Side-chain substitutions in a nanobody against a GIY-YIG protein

The target is a bacterial GIY-YIG domain-containing protein, possibly just one domain of it. The site we are looking at combines a stretch of strand with neighbouring helices and loops.

The target sequence is: MYFIYILQSLKDQRTYVGYTDNVERRLIQHNSGYVRSTKHRIPFKLVFTEEFEIPAEAKRRELYWKSGAGRRQLKEYFDK

Our binder is a nanobody, and its starting sequence is: EVQLLESGGGEVQPGGSLRLSCAASGFTGSLVISSWYRQAPGKQREWVSTIFSYGSIYYAESVKGRFTISRDNAKNTLYLQMSSLRAEDTAVYYCAKEYPFRPSPRTHIPEEYWGQGTLVTVKP

Modelled complex:
């Protein structure tokens, strides 16, 4: 199983989109400072996950959430 | 039913201390992220501090060195020890708890729960 996950930094309120086979482990890695690209933005909270059986589908959804349409959808979630 | 109830707010002089409590009941599951937020009148809600179920602790820059988050798992209670209080710390303080991951759903949105808040006023 593969997951797309979306985090929000509590420090800067901006999102991070990634994929993994284990969301819990990956969230801990981010918040422990082990991920170079996000270590200056910790801590993160989990906003959303999507589960896929096929890695290619997860990759396509990662691109969607990084796109303008995906960002607009996330903004509607945060404006609640 | 999940419920969060904050207490410990009040009026204090600059430089003073207060200890906020957040009593929690009705939680199910194993992973809970516990946070304090605050909201001054006319301003947006601001993150203050977070403690993760695995023990890691984080603070907003504006409160580092002055505030300490802790918890008592036996009492299911979250604390915020505030010291060296300043006028800009005046706000309603909220606790929030979140289940960041639930087993099984193909699509998961974390469940987030909030208390009603406790007012902290630091006199000019």
């Amino acid at each position: 199983m593969y997951f797309i996950y979306i985090l929000q930094s509590l420090k800067d309120q901006r999102t991070y989109v990634g994929y993994t086979d284990n969301v819990e482990r990956r969230l801990i890695q981010h918040n422990s400072g082990y991920v170079r690209s996000t270590k200056h933005r910790i801590p993160f909270k989990l906003v959303f996950t999507e589960e896929f059986e096929i890695p290619a589908e997860a990759k396509r959804r990662e691109l969607y959430w990084k796109s303008g349409a995906g960002r607009r959808q996330l903004k509607e979630y945060f404006d609640k | 039913e999940v419920q969060l109830l904050e207490s410990g707010g009040g009026e204090v002089q600059p430089g003073g201390s207060l200890r906020l409590s957040c009593a929690a009941s009705g939680f199910t599951g194993s992973l809970v992220i516990s946070s304090w937020y605050r909201q001054a009148p006319g301003k947006q809600r601001e993150w203050v501090s977070t403690i993760f179920s695995y023990g890691s602790i984080y603070y907003a820059e504006s409160v580092k060195g002055r505030f300490t988050i802790s918890r008592d798992n036996a009492k299911n209670t979250l604390y915020l020890q505030m010291s060296s209080l300043r006028a800009e710390d005046t706000a309603v303080y909220y606790c929030a708890k979140e289940y960041p991951f639930r087993p099984s759903p193909r699509t998961h949105i974390p469940e987030e729960y909030w208390g009603q808040g406790t007012l902290v006023t630091v006199k000019p």

All the structures and binding effects described here are computed, not measured. Residues are numbered sequentially along each chain, not by an antibody scheme.

On the target, the strand runs from Phe44 to Phe52 and includes the positively charged Lys45. Leu10 and Pro43 lie in loops, while Leu27, Ile28 and Asn31 are helical. In the starting model, the nanobody's CDR3 loop follows the strand, CDR2 meets the helix and Pro43, and framework Trp47 rests against Leu10 and Pro43. Each step changes the working design, meaning the best one so far, and is compared with it.

We begin in CDR2 with p.Phe52Tyr, which is predicted to bind more weakly. The original phenylalanine lies against the target's Asn31 and Pro43. Tyrosine adds only a hydroxyl, which may be hard to accommodate there, but the variant cannot be placed reliably on the target, so that remains a guess. We keep phenylalanine.

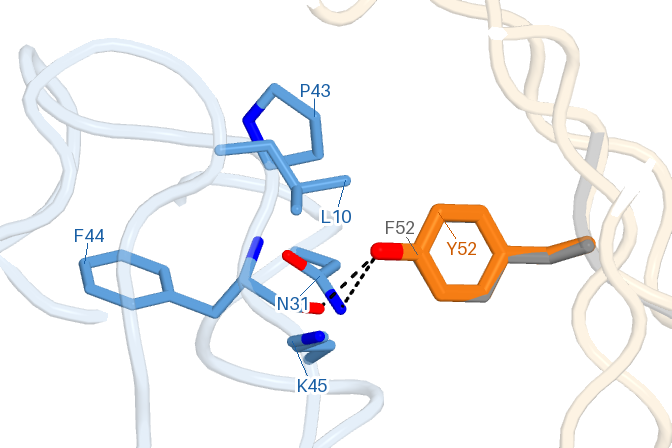
The p.Phe52Tyr substitution, with the old side chain in gray, the new one in orange, and target residues including Asn31 and Pro43 in blue. Each close-up shows one of several predicted models, with close polar atoms joined by dashes; the text follows the consensus of the predictions, so the two can differ.

With p.Ile33Leu, in CDR1, the design ranks far higher. Isoleucine has no lasting contact with the target, and leucine only grazes Lys45. Elsewhere, the binder's Thr50 comes to rest on the target's Leu10, and its Arg106 on Glu51. Meanwhile, binder Phe52 eases away from Asn31 and Pro43, and binder Tyr58 from Ile42. Moving the branch point of this hydrophobic side chain may let the loops settle differently. Leu33 enters the working design.

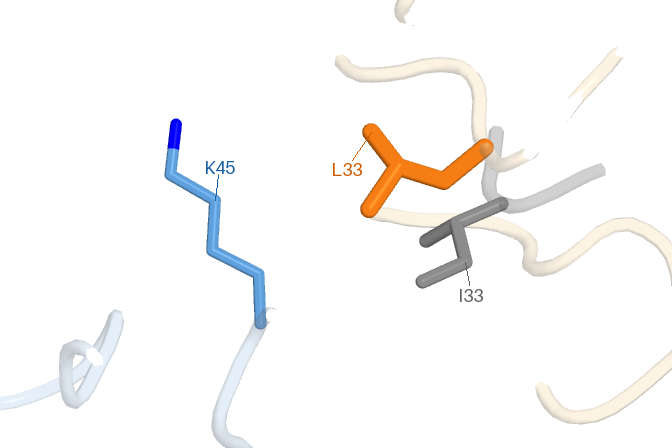
The p.Ile33Leu substitution beside the target's Lys45.

Next door, p.Val32Leu is expected to give a stronger binder. Neither side chain keeps up a contact with the target, but the binder's Tyr54 gains a hydrogen bond to the target's Asn31. The effect is presumably indirect, with the longer side chain in CDR1 adjusting how CDR2 sits. We carry Leu32 forward alongside Leu33.

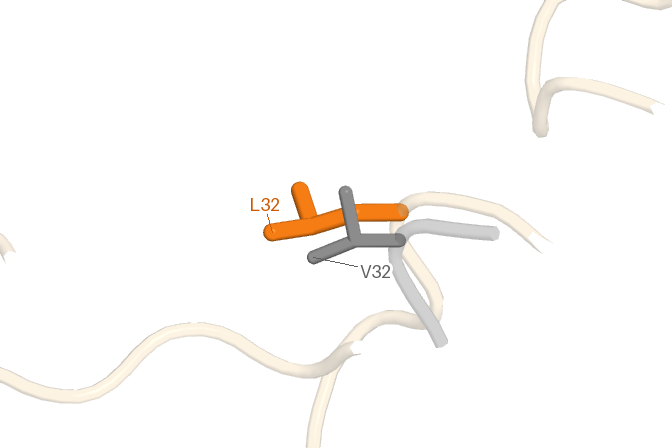
The p.Val32Leu substitution, with no target residue near enough to draw.

In CDR3, p.His108Ser leaves the ranking about where it was. Histidine and serine both make a backbone-to-backbone hydrogen bond with the target's Thr49. Such a bond uses no side-chain atoms, which probably explains why the ring can go. The working design keeps histidine.

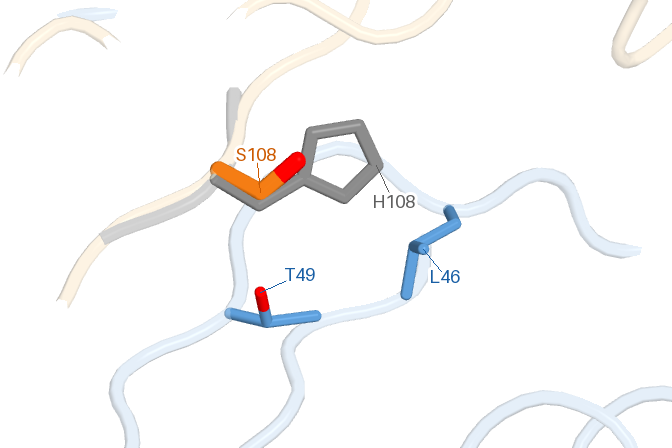
The p.His108Ser substitution with target residues Leu46 and Thr49.

The CDR2 substitution p.Thr50Arg is predicted to bind far more weakly. Threonine sits against the target's Leu10, whereas the arginine variant yields no dependable model of the complex. A long, charged side chain plausibly fits badly where a small one meets a hydrophobic surface, though we have no new contacts to check this against. Threonine stays.

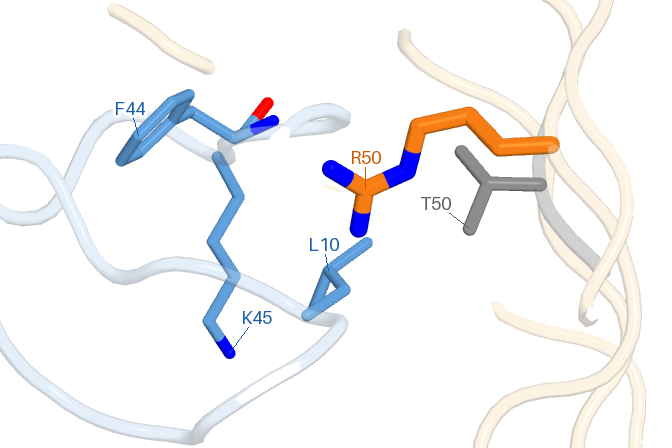
The p.Thr50Arg substitution with the target's Leu10, Phe44 and Lys45.

Further along CDR2, p.Tyr58Arg ranks lower. Tyrosine donates a hydrogen bond to the backbone of the target's Asn31 and lies against both Asn31 and Pro43. Arginine preserves the bond and the Pro43 contact but gives up the packing with Asn31, while binder Leu33 draws closer to Lys45. Apparently the hydrogen bond is not enough to let a flexible, charged chain stand in for the ring.

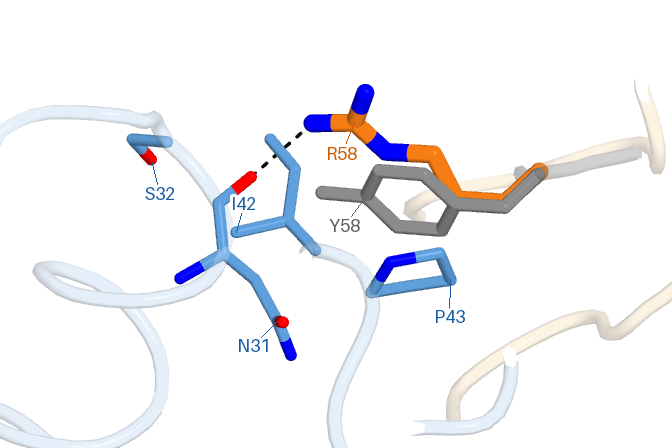
The p.Tyr58Arg substitution near target residues Asn31 and Pro43.

At the same position, p.Tyr58His is expected to bind about as well as the working design. Histidine retains only the contact with the target's Pro43, losing both the bond and the packing at Asn31. Since that costs so little, the useful feature may be what histidine shares with tyrosine, a flat aromatic ring that can lie against proline. With no clear gain, tyrosine remains.

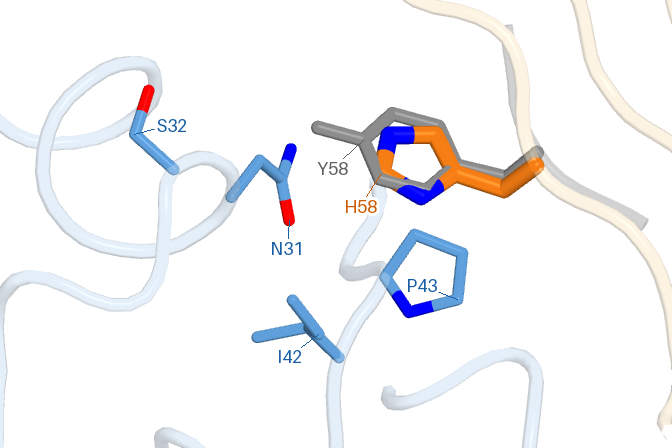
The p.Tyr58His substitution with the target's Asn31, Ser32, Ile42 and Pro43.

Then comes p.Tyr58Thr, predicted to bind more weakly. Like histidine, threonine reaches the target's Pro43 and loses tyrosine's interactions with Asn31, so the contacts alone do not separate the two. A short, branched side chain probably covers the proline less well than a ring does.

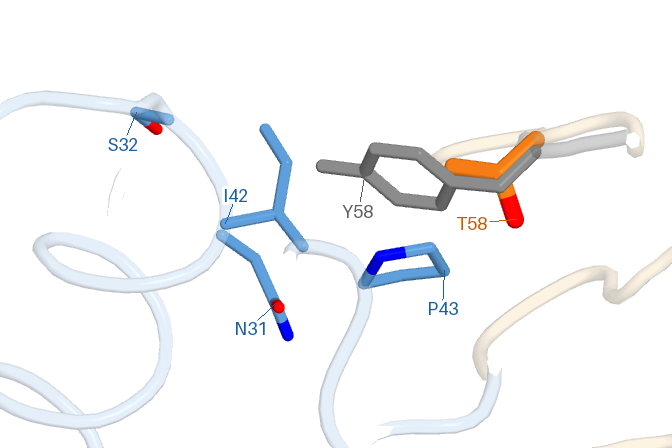
The p.Tyr58Thr substitution alongside the target's Asn31 and Pro43.

Back in CDR3, p.Glu112Asp is expected to be a much weaker binder. Both glutamate and aspartate form a salt bridge with the target's Lys45, so the contacts leave this large drop unexplained. Aspartate is shorter by a methylene group, and reaching the lysine might strain the loop or worsen the geometry of the pair. We keep glutamate.

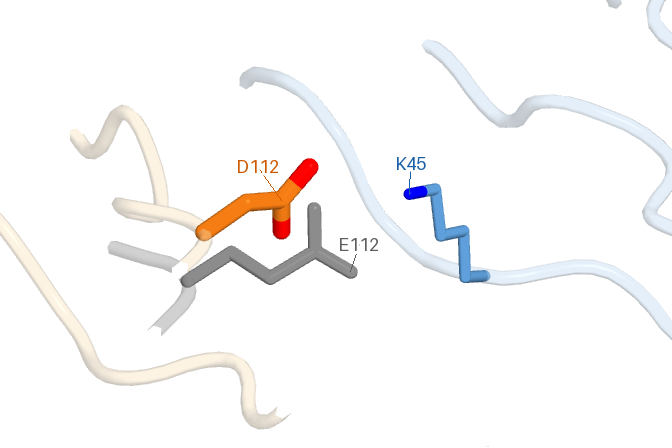
The p.Glu112Asp substitution and the target's Lys45.

Another CDR3 acid changes in p.Glu98Ser, and this variant ranks about the same. In the working design, Glu98 also forms a salt bridge with the target's Lys45, while serine makes no persistent contact. This bridge seems dispensable, perhaps because the binder's Glu112 already partners the lysine. The substitution is not carried forward.

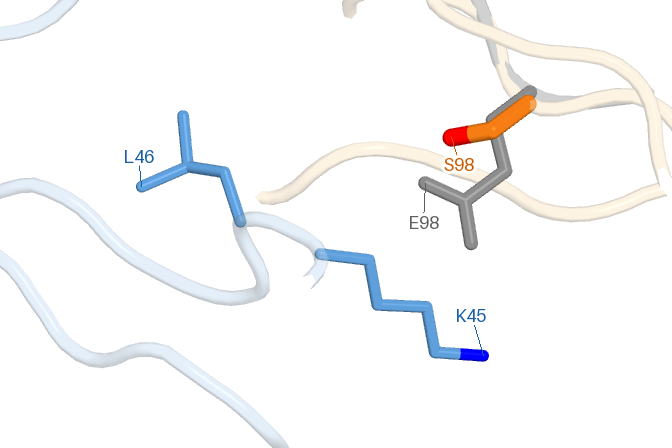
The p.Glu98Ser substitution with target residues Lys45 and Leu46.

Returning to CDR1, p.Leu33Asp ranks far lower. Leucine's light touch on the target's Lys45 disappears, and aspartate does not pair with the lysine despite its opposite charge. The binder's Thr50 leaves Leu10, its Tyr58 stops packing against Asn31, and its Glu98 loses the salt bridge. Binder Phe101 picks up the target's Val23, Glu24 and Leu46 instead. Together with the isoleucine comparison, this suggests that a hydrophobic side chain of leucine's shape helps position the wider binding surface.

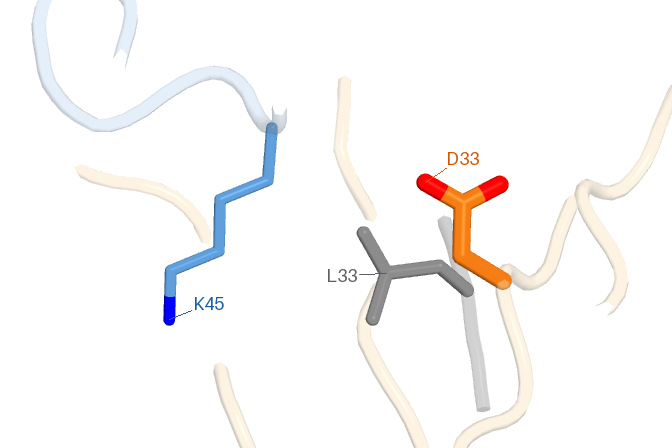
The p.Leu33Asp substitution shown with the target's Lys45.

The next step, p.Glu98Phe in CDR3, is predicted to bind more weakly. The salt bridge with the target's Lys45 gives way to nonpolar contact with it, and binder Leu33 also closes in on that lysine. Serine loses the same bridge with no clear penalty, so the likelier problem is a bulky hydrophobic ring beside a charged group.

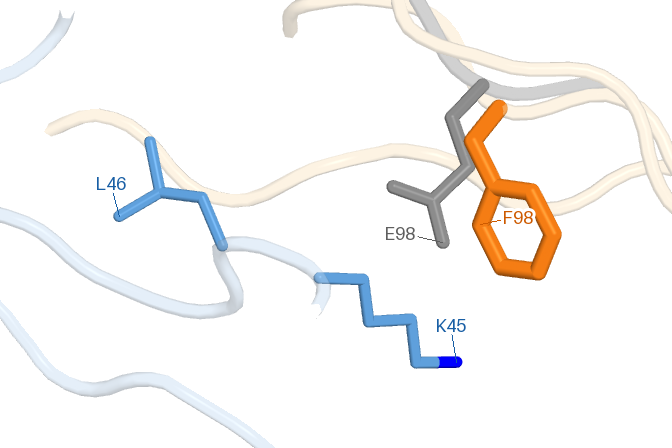
The p.Glu98Phe substitution beside the target's Lys45 and Leu46.

For p.Tyr54Trp, in CDR2, we expect a weaker binder. Tyrosine rests on the target's Ile28 and hydrogen-bonds to Asn31. Tryptophan loses both and meets Leu27 instead, while binder Glu98 adds packing against Lys45. This helix offers a hydrophobic side chain next to a polar one, and tyrosine's ring and hydroxyl appear to suit that pairing better than the larger indole does.

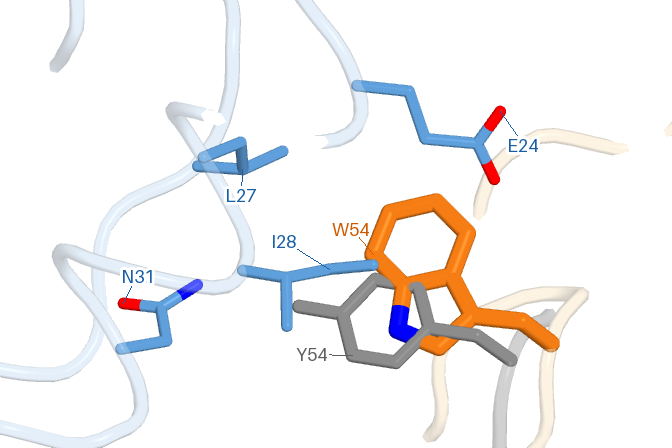
The p.Tyr54Trp substitution with target residues Leu27, Ile28 and Asn31.

In CDR3, p.Pro110Lys ranks lower. Proline nestles against the target's Leu46 and Val47. Lysine loses Leu46 but touches Lys45, Val47 and Phe78, and gains a backbone hydrogen bond with Val47. The binder's Leu33 and Glu98 also press against Lys45. However, the new positive charge sits close to that target lysine. Repulsion, perhaps with the loss of proline's rigidity, seems to outweigh the added contacts.

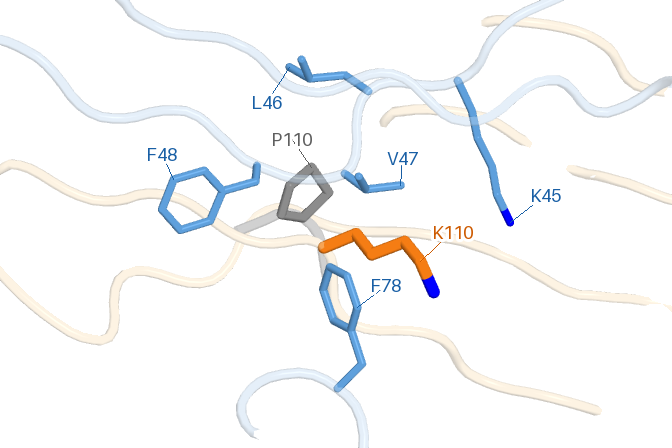
The p.Pro110Lys substitution among the target's Lys45, Leu46, Val47 and Phe78.

We revisit CDR2 with p.Phe52Ile, which is predicted to bind much more weakly. In the working design, phenylalanine only brushes the target's Asn31, Pro43 and Phe44. Isoleucine keeps just the faint contact with Asn31, and binder Leu33 moves against Lys45. Such light contacts hardly account for the size of the loss. The ring may fill space or support neighbouring binder residues in a way a branched side chain cannot.

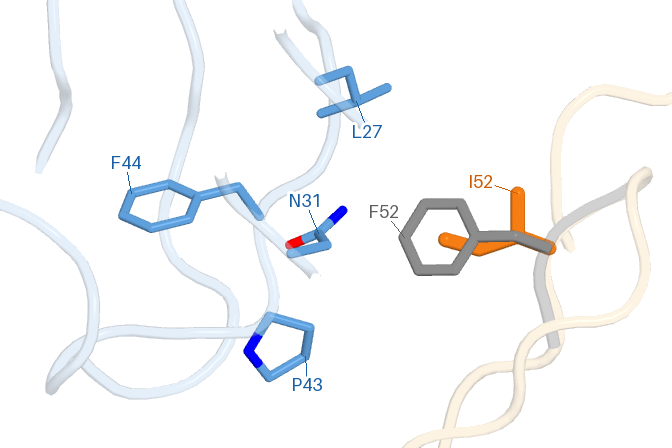
The p.Phe52Ile substitution with the target's Asn31, Pro43 and Phe44.

With p.Arg106Tyr, in CDR3, predicted binding is essentially unchanged. Arginine lies along the target's Glu51 and Glu53, forms a salt bridge with Glu53, and bonds through its backbone to that of Glu51. Tyrosine retains only the backbone bond. The charge pair may add little, as often happens when water competes for surface charges. Arginine stays.

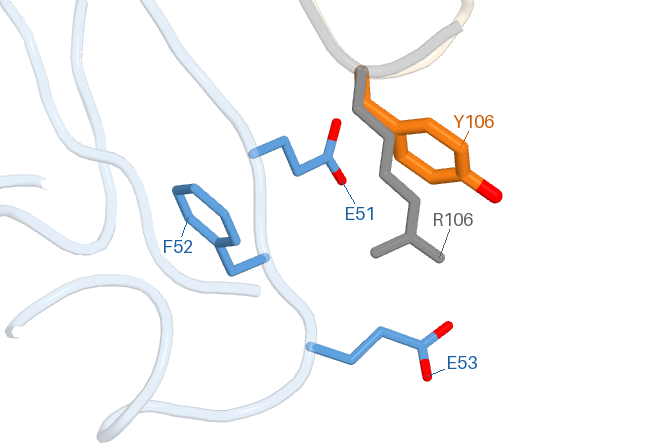
The p.Arg106Tyr substitution with target residues Glu51, Phe52 and Glu53.

One position earlier, p.Pro105His ranks roughly level with the working design. Either residue merely skims the target's Glu51, and the added packing of binder Glu98 against Lys45 brings no evident benefit. The position appears peripheral, and we leave it as proline.

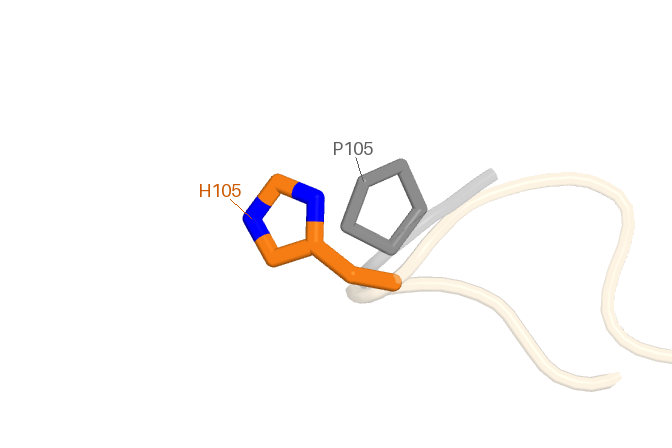
The p.Pro105His substitution, with no target residue close enough to be shown.

In CDR2, p.Tyr58Leu is expected to be a far weaker binder. Leucine holds on to the target's Pro43 but loses tyrosine's bond and packing at Asn31. Binder Thr50 also parts from Leu10, and binder Glu98 trades its salt bridge with Lys45 for simple contact. Hydrophobicity alone seems insufficient here. Of the replacements for this tyrosine, only aromatic histidine holds its rank, which points to ring shape.

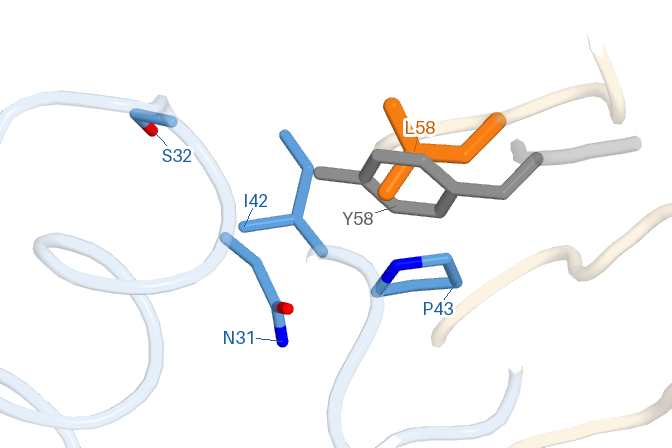
The p.Tyr58Leu substitution near the target's Asn31, Ile42 and Pro43.

The CDR3 substitution p.Thr107Trp is predicted to bind about as tightly as the working design. Threonine touches the target's Phe48. Tryptophan keeps that contact and adds both packing and a hydrogen bond with Glu50. The cost of fixing a large side chain in place, or of stripping water from the acid, may cancel the gain. Threonine is retained.

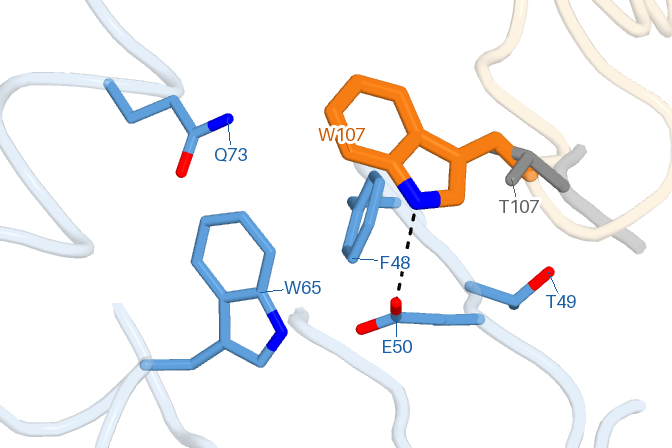
The p.Thr107Trp substitution with target residues including Phe48 and Glu50.

The best design of the series is therefore p.Val32Leu + p.Ile33Leu. It ranks far higher than the start, and its interface is modelled with confidence.

Its sequence is: EVQLLESGGGEVQPGGSLRLSCAASGFTGSLLLSSWYRQAPGKQREWVSTIFSYGSIYYAESVKGRFTISRDNAKNTLYLQMSSLRAEDTAVYYCAKEYPFRPSPRTHIPEEYWGQGTLVTVKP

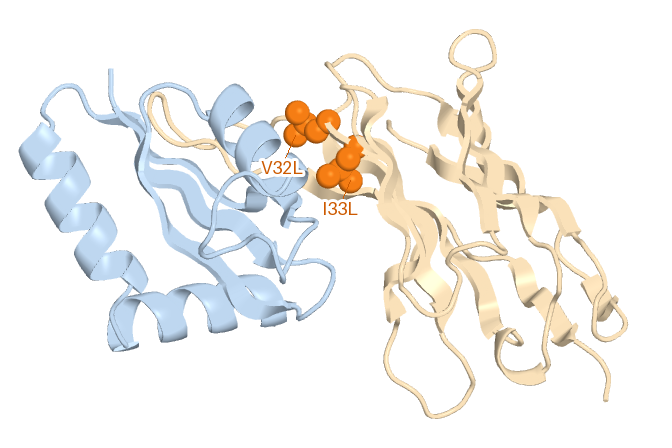
The whole final complex, with the target in pale blue, the binder in pale orange, and the side chains of p.Val32Leu + p.Ile33Leu as orange spheres.

So what does this target want from a binder? Along its strand, the predictions favor a CDR3 that bonds through the backbone to the target's Thr49 and Glu51, sets Pro110 against Leu46 and Val47, and reaches Lys45 with the full length of Glu112. The binder's Ile109, against Phe48 and Tyr77, and its Trp47, against Leu10 and Pro43, add hydrophobic contact in the model, though neither is varied here. Binder positions 98 and 105 through 108 each accept a replacement with little predicted effect.

At the helix and loops, the predictions favor a binder with a small threonine at 50, phenylalanine at 52, tyrosine at 54, and an aromatic ring, tyrosine or histidine, at 58. They also favor leucines at 32 and 33, which hardly meet the target but seem to arrange the residues that do. They argue against arginine at 50, an acid at 33, bulkier rings at 54 or 98, a shorter acid at 112, a positive charge at 110 beside the target's Lys45, an added hydroxyl at 52, and giving up the ring at either 52 or 58.